The target is an anti-sigma factor from Actinomycetota: MKADEITLTMPRDRAFYTVAHLVLGGLGIRLNLTIENLEDLQLALDAVLERVRETDEVTITLRLKGGEIETAIGPMRDGVGDELEASGGEEVGLRRILDTLVDRVELSPGEGGDWVKLTKAVEVRSE

Starting antibody Fv, numbered sequentially along each chain: VH: QVQLVQSGAEVKKPGASVKVSCKAFGYSSTIKLIHWVRQAPGQGLEWVGWILNDDSVTNYAQKFQGRVTMTRDTSISTAYMELSRLRSDDTAVYYCARLAPGDFGFDIWGQGTMVTVSS VL: DIQMTQSPSSVSASVGDRVTIACRASESISLYLNWYQQRPGKAPQLLIYAADILQSGVPSRFSGSGSGTDFTLTINSLQPEDFATYYCQQSNLFSATFGGGTKLEIK

Predicted starting complex, target first:
Amino acid sequence: MKADEITLTMPRDRAFYTVAHLVLGGLGIRLNLTIENLEDLQLALDAVLERVRETDEVTITLRLKGGEIETAIGPMRDGVGDELEASGGEEVGLRRILDTLVDRVELSPGEGGDWVKLTKAVEVRSE
Amino acid sequence: QVQLVQSGAEVKKPGASVKVSCKAFGYSSTIKLIHWVRQAPGQGLEWVGWILNDDSVTNYAQKFQGRVTMTRDTSISTAYMELSRLRSDDTAVYYCARLAPGDFGFDIWGQGTMVTVSS
Amino acid sequence: DIQMTQSPSSVSASVGDRVTIACRASESISLYLNWYQQRPGKAPQLLIYAADILQSGVPSRFSGSGSGTDFTLTINSLQPEDFATYYCQQSNLFSATFGGGTKLEIK
């Protein structure tokens, strides 16, 4: 089977972000992800969701391919690129936090603005 | 069924340092993000800072910059908070807590560690 | 920095009463507002998150409301176990700020 992909378009509302977490949790069960990997992805997703563009909806795409899970979130509000590259005085920046949780963080143009893509290598447990 | 268990009470003199430990137990014993909160006797809750899995990934409240250091030993699922140059107004119960994914609430708290600073 | 202001600082009430506690943020925090209950000698316990969502196991007599800068915790029909101190908290992944607390005492 080719790569599995799930796309969620939902209201930009914290009450609905629980749906994204439930889907990610379900993927975690299906893929036998460790609890540690699932928690990392959930924290990373939360950090990115705090920075989505102030529009009616947010879109999240989850893809499993080649032992990696990719999570694309968008559209982002303006300035997220600067946050990902910022070196703030006493505070650790968004890039540093995400790099601790996932293996790769990319920002790219997409529909409605910039999108963040998070990539985490996952050990899919074989029987 | 995650639990956070903290080290015992400490009595310190002004100018000394204290290091409080917070060990995670249970099914998900590797907690990535630990917050520290303190409470002086009869007072409210005051956020101190947090540490993420890596010792170099920390964020401290401005009031504590330069006096607090948070570290971790992931091999024993333990986080530490060290506060230096203690003063009498650092007397407080120090809590560690987990931030729940998706909720941004502190859903699991340690039992607290009383630190008393007196001459 | 965001300042969180709670009022009142204390309230005396009787079992069966309805109590309302207010929390105000110095700038808009959307729905990133939590409520905690703390009994004497115990760690705080999460009561409500996202302004109005009850944590699992919390009785339905507790409710939260508000958005932006003004938030309210309401306790309907007070029970003996509800006499405690209540804190609001602004929180995200990067920081947290607590209100000054509201002590609820038996009258």
């Amino acid at each position: 089977m080719k790569a599995d992909e799930i796309t969620l378009t939902m209201p930009r509302d914290r009450a609905f972000y629980t749906v994204a977490h439930l889907v990610l949790g379900g993927l975690g069960i299906r893929l036998n992800l460790t609890i540690e990997n699932l928690e990392d992805l959930q924290l990373a997703l939360d950090a990115v969701l705090e920075r989505v563009r102030e529009t009616d909806e947010v879109t999240i795409t989850l893809r499993l391919k080649g032992g990696e899970i990719e999570t694309a979130i968008g559209p982002m509000r303006d300035g997220v690129g600067d946050e990902l590259e910022a070196s703030g005085g006493e505070e650790v920046g968004l890039r540093r936090i995400l790099d601790t949780l996932v293996d790769r963080v990319e920002l790219s143009p997409g529909e409605g603005g910039d999108w963040v893509k998070l990539t985490k290598a996952v050990e899919v447990r074989s029987e | 069924q995650v639990q956070l268990v903290q080290s015992g009470a400490e009595v310190k003199k002004p100018g000394a340092s204290v290091k409080v430990s917070c060990k995670a137990f249970g099914y998900s014993s590797t907690i990535k993000l630990i917050h520290w909160v303190r409470q002086a006797p009869g007072q409210g809750l005051e956020w101190v800072g947090w540490i993420l899995n890596d010792d170099s990934v920390t964020n401290y409240a401005q009031k504590f910059q330069g006096r607090v250091t948070m570290t971790r030993d992931t091999s024993i699922s333990t986080a530490y908070m060290e506060l230096s140059r203690l003063r009498s107004d650092d007397t407080a119960v120090y809590y560690c807590a987990r931030l729940a994914p998706g909720d941004f609430g502190f859903d699991i708290w340690g039992q607290g560690t009383m630190v008393t600073v007196s001459s | 920095d965001i300042q969180m202001t709670q009022s009142p600082s204390s309230v005396s009430a009787s079992v069966g009463d309805r109590v309302t506690i207010a929390c105000r943020a110095s700038e808009s925090i959307s729905l990133y507002l939590n409520w905690y209950q703390q009994r004497p000698g115990k760690a705080p316990q999460l009561l409500i998150y996202a302004a109005d969502i009850l944590q699992s196991g919390v009785p339905s007599r507790f409710s939260g409301s508000g958005s932006g800068t003004d938030f309210t915790l309401t306790i309907n029909s007070l029970q003996p176990e509800d006499f405690a101190t209540y804190y609001c908290q602004q929180s995200n992944l990067f920081s947290a700020t607590f209100g000054g607390g509201t002590k609820l005492e038996i009258k």

All structures and binding effects described here, however plausible, are computed rather than measured.

Problem: Light-chain Phe94 rests against target Arg51 and Ile97. How does the F94Q candidate compare with the starting design in predicted affinity?

Solution: It falls short, and the starting design remains the running best. Gln94 cannot be placed reliably, but a polar amide probably covers Ile97 less well than an aromatic ring.

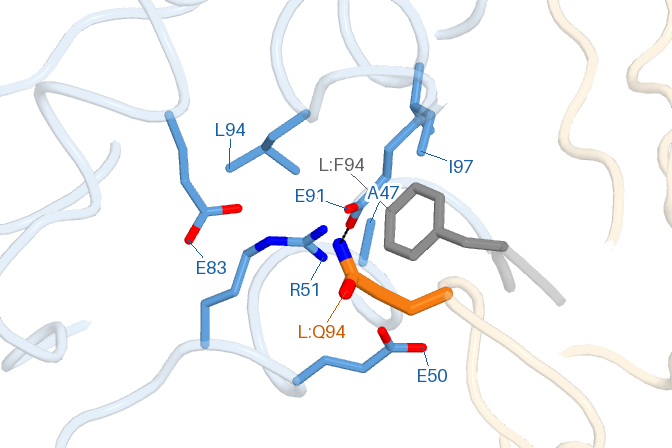
Light-chain F94Q, with the old side chain gray, the new one orange, and target residues including Arg51 and Ile97 blue. Only one of the repeated predictions is pictured each time, with dashes for its possible hydrogen bonds; the text counts only contacts that most of the models share.

Problem: Heavy-chain Pro101, in CDR-H3, touches target Leu43. Does P101R make the binder stickier?

Solution: No, it is predicted to be less sticky, and the edit is dropped. The arginine's position is uncertain. A long, charged side chain may suit Leu43 poorly, and losing proline may loosen the loop.

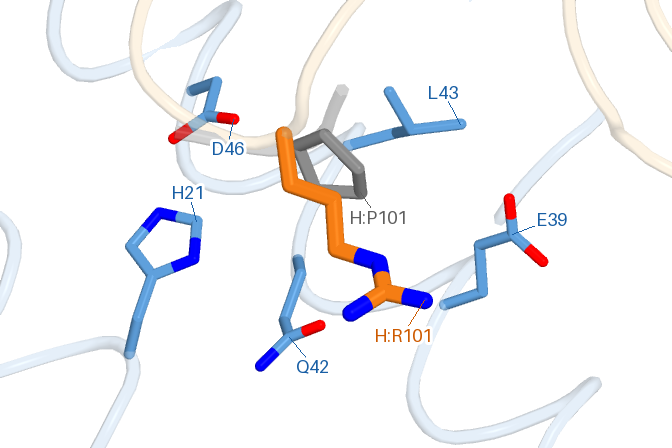
Heavy-chain P101R, with target Glu39, Gln42 and Leu43.

Problem: Light-chain Leu93 contacts target Leu43, Asp46 and Ala47, and its backbone hydrogen-bonds to Glu50. Is it true that L93F leaves binding unaffected?

Solution: No, predicted binding rises sharply, and this candidate becomes the running best. Phe93 keeps the packing partners, though not the hydrogen bond, and also reaches target Ile97, while light-chain Phe94 meets Glu50. The larger ring seems to fill this mostly hydrophobic patch better.

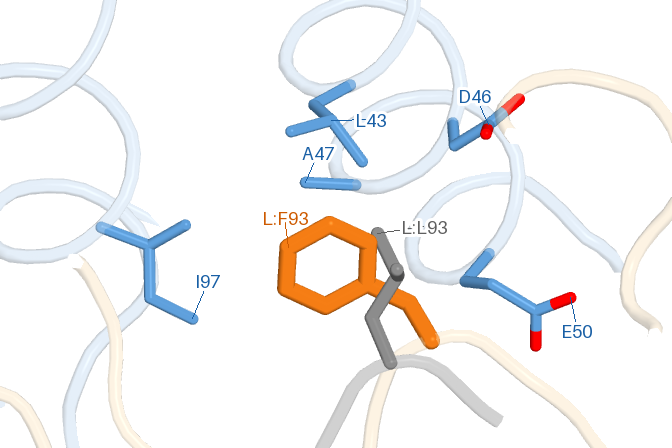
Light-chain L93F, with target Leu43, Ala47 and Ile97.

Problem: Heavy-chain Lys32 forms a salt bridge with target Asp40, and light-chain Phe93 covers target Leu43, Asp46, Ala47 and Ile97. How does heavy-chain K32I + light-chain F93L affect the favourability of binding?

Solution: Computed favourability goes down steeply, so neither edit is kept. No dependable structure emerges. Losing the charge and losing the ring may both contribute.

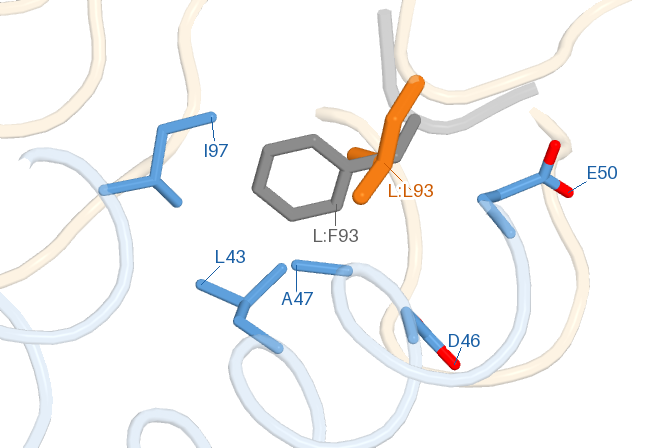
Light-chain F93L, overlaid on the earlier design's pose, with target Leu43, Ala47 and Ile97.

Problem: Light-chain Asp52 makes no lasting target contact, while Phe93 occupies its hydrophobic patch. Does light-chain D52G + F93M raise, lower or preserve binding?

Solution: It lowers predicted binding, and the running best stands. Met93 touches target Asp46 and Ala47 but misses Leu43 and Ile97. That lost coverage is a likely cause, although D52G may share the blame.

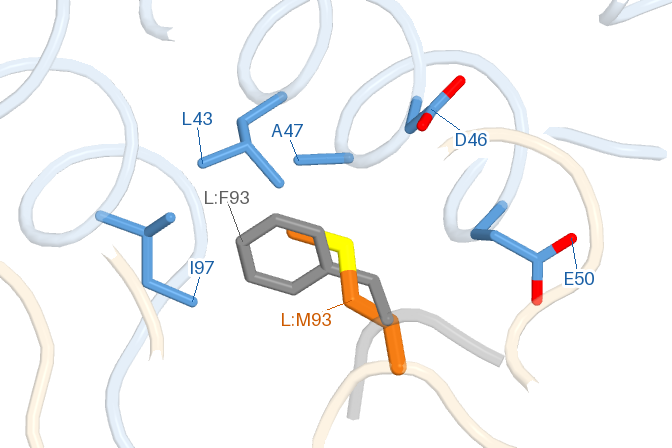
Light-chain F93M, with target Leu43, Asp46, Ala47 and Ile97.

Problem: Heavy-chain Gly102 hydrogen-bonds through its backbone to target Asp46, which heavy-chain Phe104 also touches. How does G102H + F104N compare with the running best in affinity?

Solution: Its predicted affinity falls short, and both edits are set aside. His102 meets target His21 and Asn104 meets target Arg14, but neither holds Asp46. Heavy-chain Pro101 also leaves target Leu43, suggesting an unfavourable shift of the loop.

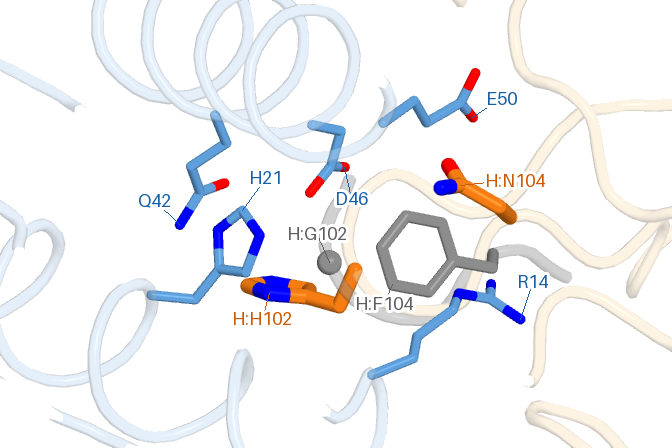
Heavy-chain G102H + F104N, with target Arg14, His21 and Asp46.

Problem: Heavy-chain Tyr27 lies against target Ile35, and light-chain Phe93 against target Leu43, Asp46, Ala47 and Ile97. Does heavy-chain Y27M + light-chain F93Y make the binder stickier?

Solution: No, it is predicted to be far less sticky and is not carried forward. Neither new side chain has a trustworthy position. The cost could come from removing the ring beside Ile35, adding a hydroxyl to the hydrophobic patch, or both.

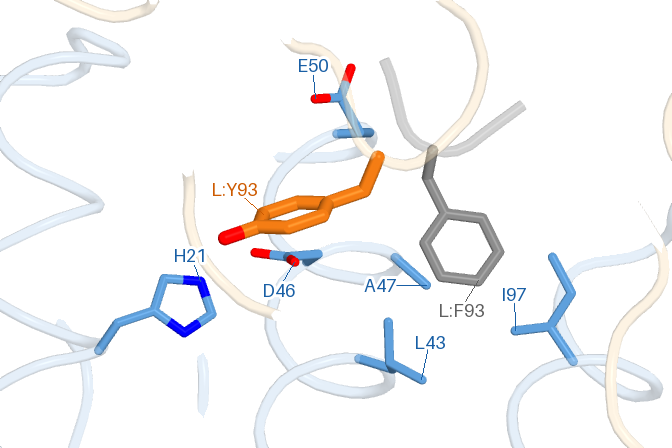
Light-chain F93Y, with target Leu43, Ala47 and Ile97.

Problem: Heavy-chain Phe104 leans on target Asp46. Is it true that F104L leaves binding unaffected?

Solution: No, modelled binding rises, and F104L joins the running best. Leu104 touches both Asp46 and Arg14 of the target. Backbone hydrogen bonds return from heavy-chain Asp103 to target Arg14 and from light-chain Phe93 to target Glu50, although Phe93 leaves Asp46. The smaller side chain may let both loops settle.

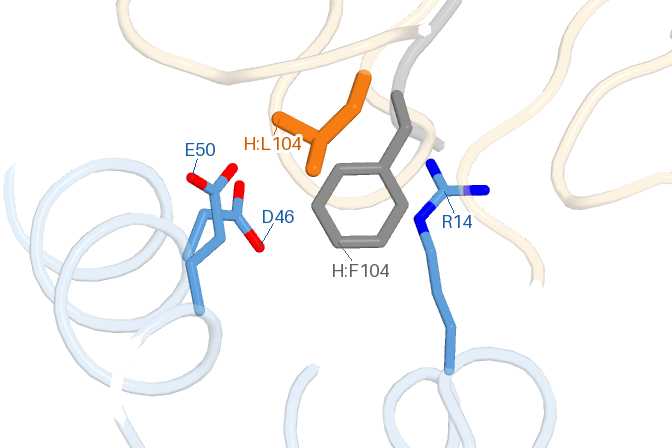
Heavy-chain F104L, with target Arg14, Asp46 and Glu50.

Problem: Light-chain Phe93 now contacts target Leu43, Ala47 and Ile97, with a backbone hydrogen bond to Glu50. How does F93Y alone affect the favourability of binding?

Solution: Predicted favourability goes down greatly, so Phe93 stays. Tyr93 keeps the same partners, and heavy-chain Leu33 loses target Leu43, which hardly explains so large a drop. Burying a hydroxyl without a hydrogen-bond partner is a plausible cause.

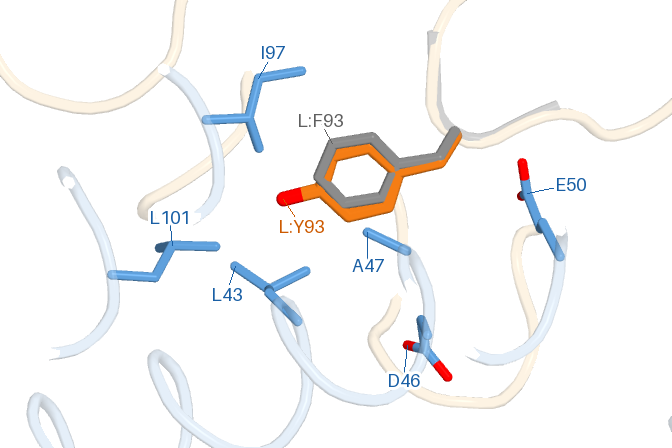
Light-chain F93Y, with target Leu43, Ile97 and Leu101.

Problem: Heavy-chain Asp54 only grazes target Thr100. Does D54W raise, lower or preserve binding?

Solution: It lowers computed binding and is discarded. Trp54 merely brushes target Glu36, so its large ring probably stays exposed. Some packing appears elsewhere, but heavy-chain Ser56 loses its backbone hydrogen bond to target Arg96, and heavy-chain Leu33 leaves target Leu43.

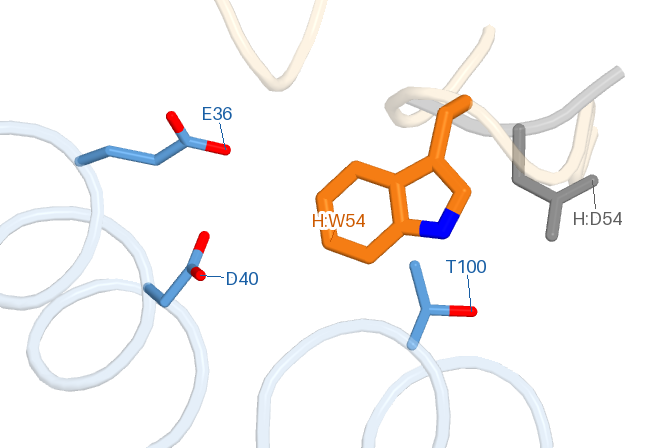
Heavy-chain D54W, with target Glu36, Asp40 and Thr100.

Problem: Heavy-chain Lys32 now forms salt bridges with target Glu36 and Asp40 and touches Leu43. How does K32D compare with the running best in affinity?

Solution: It falls far short in the prediction, and Lys32 stays. The bound arrangement is unresolved, but an aspartate facing these acidic residues would likely turn attraction into repulsion.

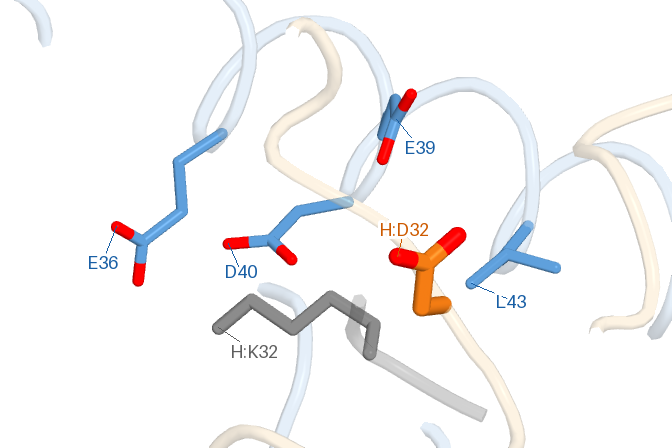
Heavy-chain K32D, overlaid on the earlier design's pose, with target Glu36, Glu39 and Asp40.

Problem: Light-chain Leu31 skims target Asp13, Arg14 and Ala15, while light-chain Tyr32 rests on Arg14 and Glu50. Does L31N + Y32K make the binder stickier?

Solution: No, it is predicted to be about equally sticky, and the running best is unchanged. Asn31 hydrogen-bonds to Asp13, but the new lysine sits against the like-charged Arg14, which loses its hydrogen bond to heavy-chain Asp103. Gains and losses may cancel.

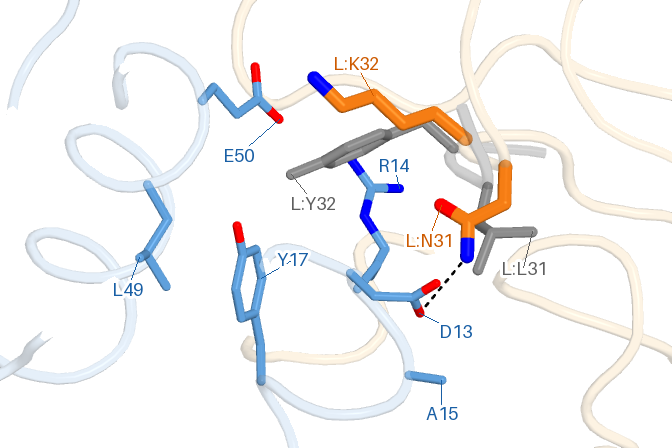
Light-chain L31N + Y32K, with target Asp13, Arg14 and Glu50.

Problem: Heavy-chain Lys32 pairs with target Glu36 and Asp40, while heavy-chain Val57 scarcely reaches target Val92, Arg96 and Thr100. Is it true that K32R + V57L leaves binding unaffected?

Solution: No, binding is expected to rise, and both edits enter the running best. Arg32 lies along target Glu36, Glu39 and Asp40, keeping the salt bridge to Asp40. Leu57 settles against target Val92, Arg96 and Ile97, and heavy-chain Asn53 gains a hydrogen bond to the backbone of target Thr100. Larger side chains of similar chemistry appear to fit better, though neither edit can be credited alone.

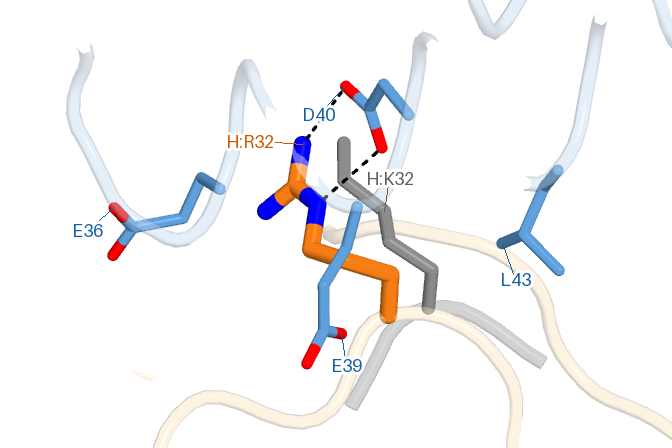
Heavy-chain K32R, with target Glu36, Glu39 and Asp40.

Problem: Heavy-chain Asp54 now has no persistent target contact, and light-chain Tyr32 still touches target Arg14 and Glu50. How does heavy-chain D54S + light-chain Y32K affect the favourability of binding?

Solution: Modelled favourability goes down, and neither edit is kept. Ser54 stays off the target, the lysine only grazes Glu50, and heavy-chain Asp103 loses its hydrogen bond to Arg14. Losing the tyrosine ring is the likelier cause, but D54S cannot be excluded.

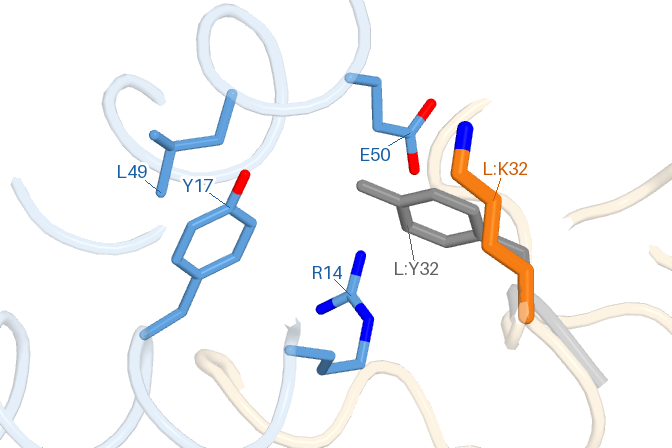
Light-chain Y32K, with target Arg14 and Glu50.

The best design overall carries heavy-chain K32R + V57L + F104L and light-chain L93F: VH: QVQLVQSGAEVKKPGASVKVSCKAFGYSSTIRLIHWVRQAPGQGLEWVGWILNDDSLTNYAQKFQGRVTMTRDTSISTAYMELSRLRSDDTAVYYCARLAPGDLGFDIWGQGTMVTVSS VL: DIQMTQSPSSVSASVGDRVTIACRASESISLYLNWYQQRPGKAPQLLIYAADILQSGVPSRFSGSGSGTDFTLTINSLQPEDFATYYCQQSNFFSATFGGGTKLEIK

It is predicted to bind far better than the starting design, and its modelled interface is moderately confident.

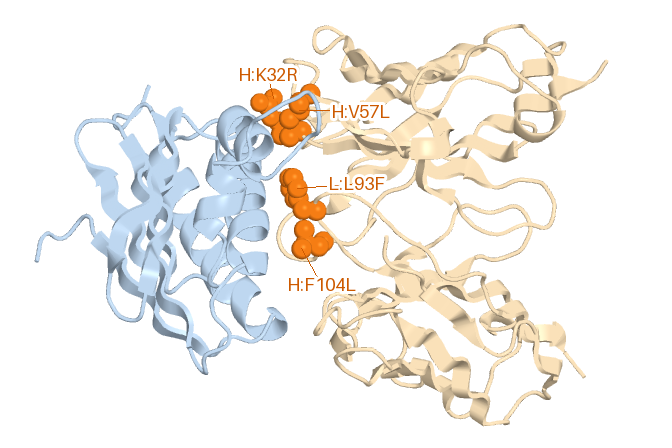
The final complex, with the target pale blue, the binder pale orange and side chains that differ from the start as orange spheres.

Against this target, the predictions favor phenylalanine at light-chain 93, covering target Leu43, Ala47 and Ile97, with light-chain Phe94 beside it. They favor a positive charge at heavy-chain 32, facing the target's acidic Glu36, Glu39 and Asp40. Arginine does well there when paired with heavy-chain Leu57, which reaches target Val92 and Ile97. In the heavy chain's CDR-H3, they favor Pro101, Gly102 and Leu104, with backbone hydrogen bonds to target Arg14 and Asp46. Light-chain Tyr32 appears worth keeping against target Arg14.

They disfavor tyrosine or a non-aromatic side chain at light-chain 93, glutamine at light-chain 94, an acid at heavy-chain 32, arginine at heavy-chain 101, and tryptophan at heavy-chain 54, where the extra bulk finds little target surface to cover.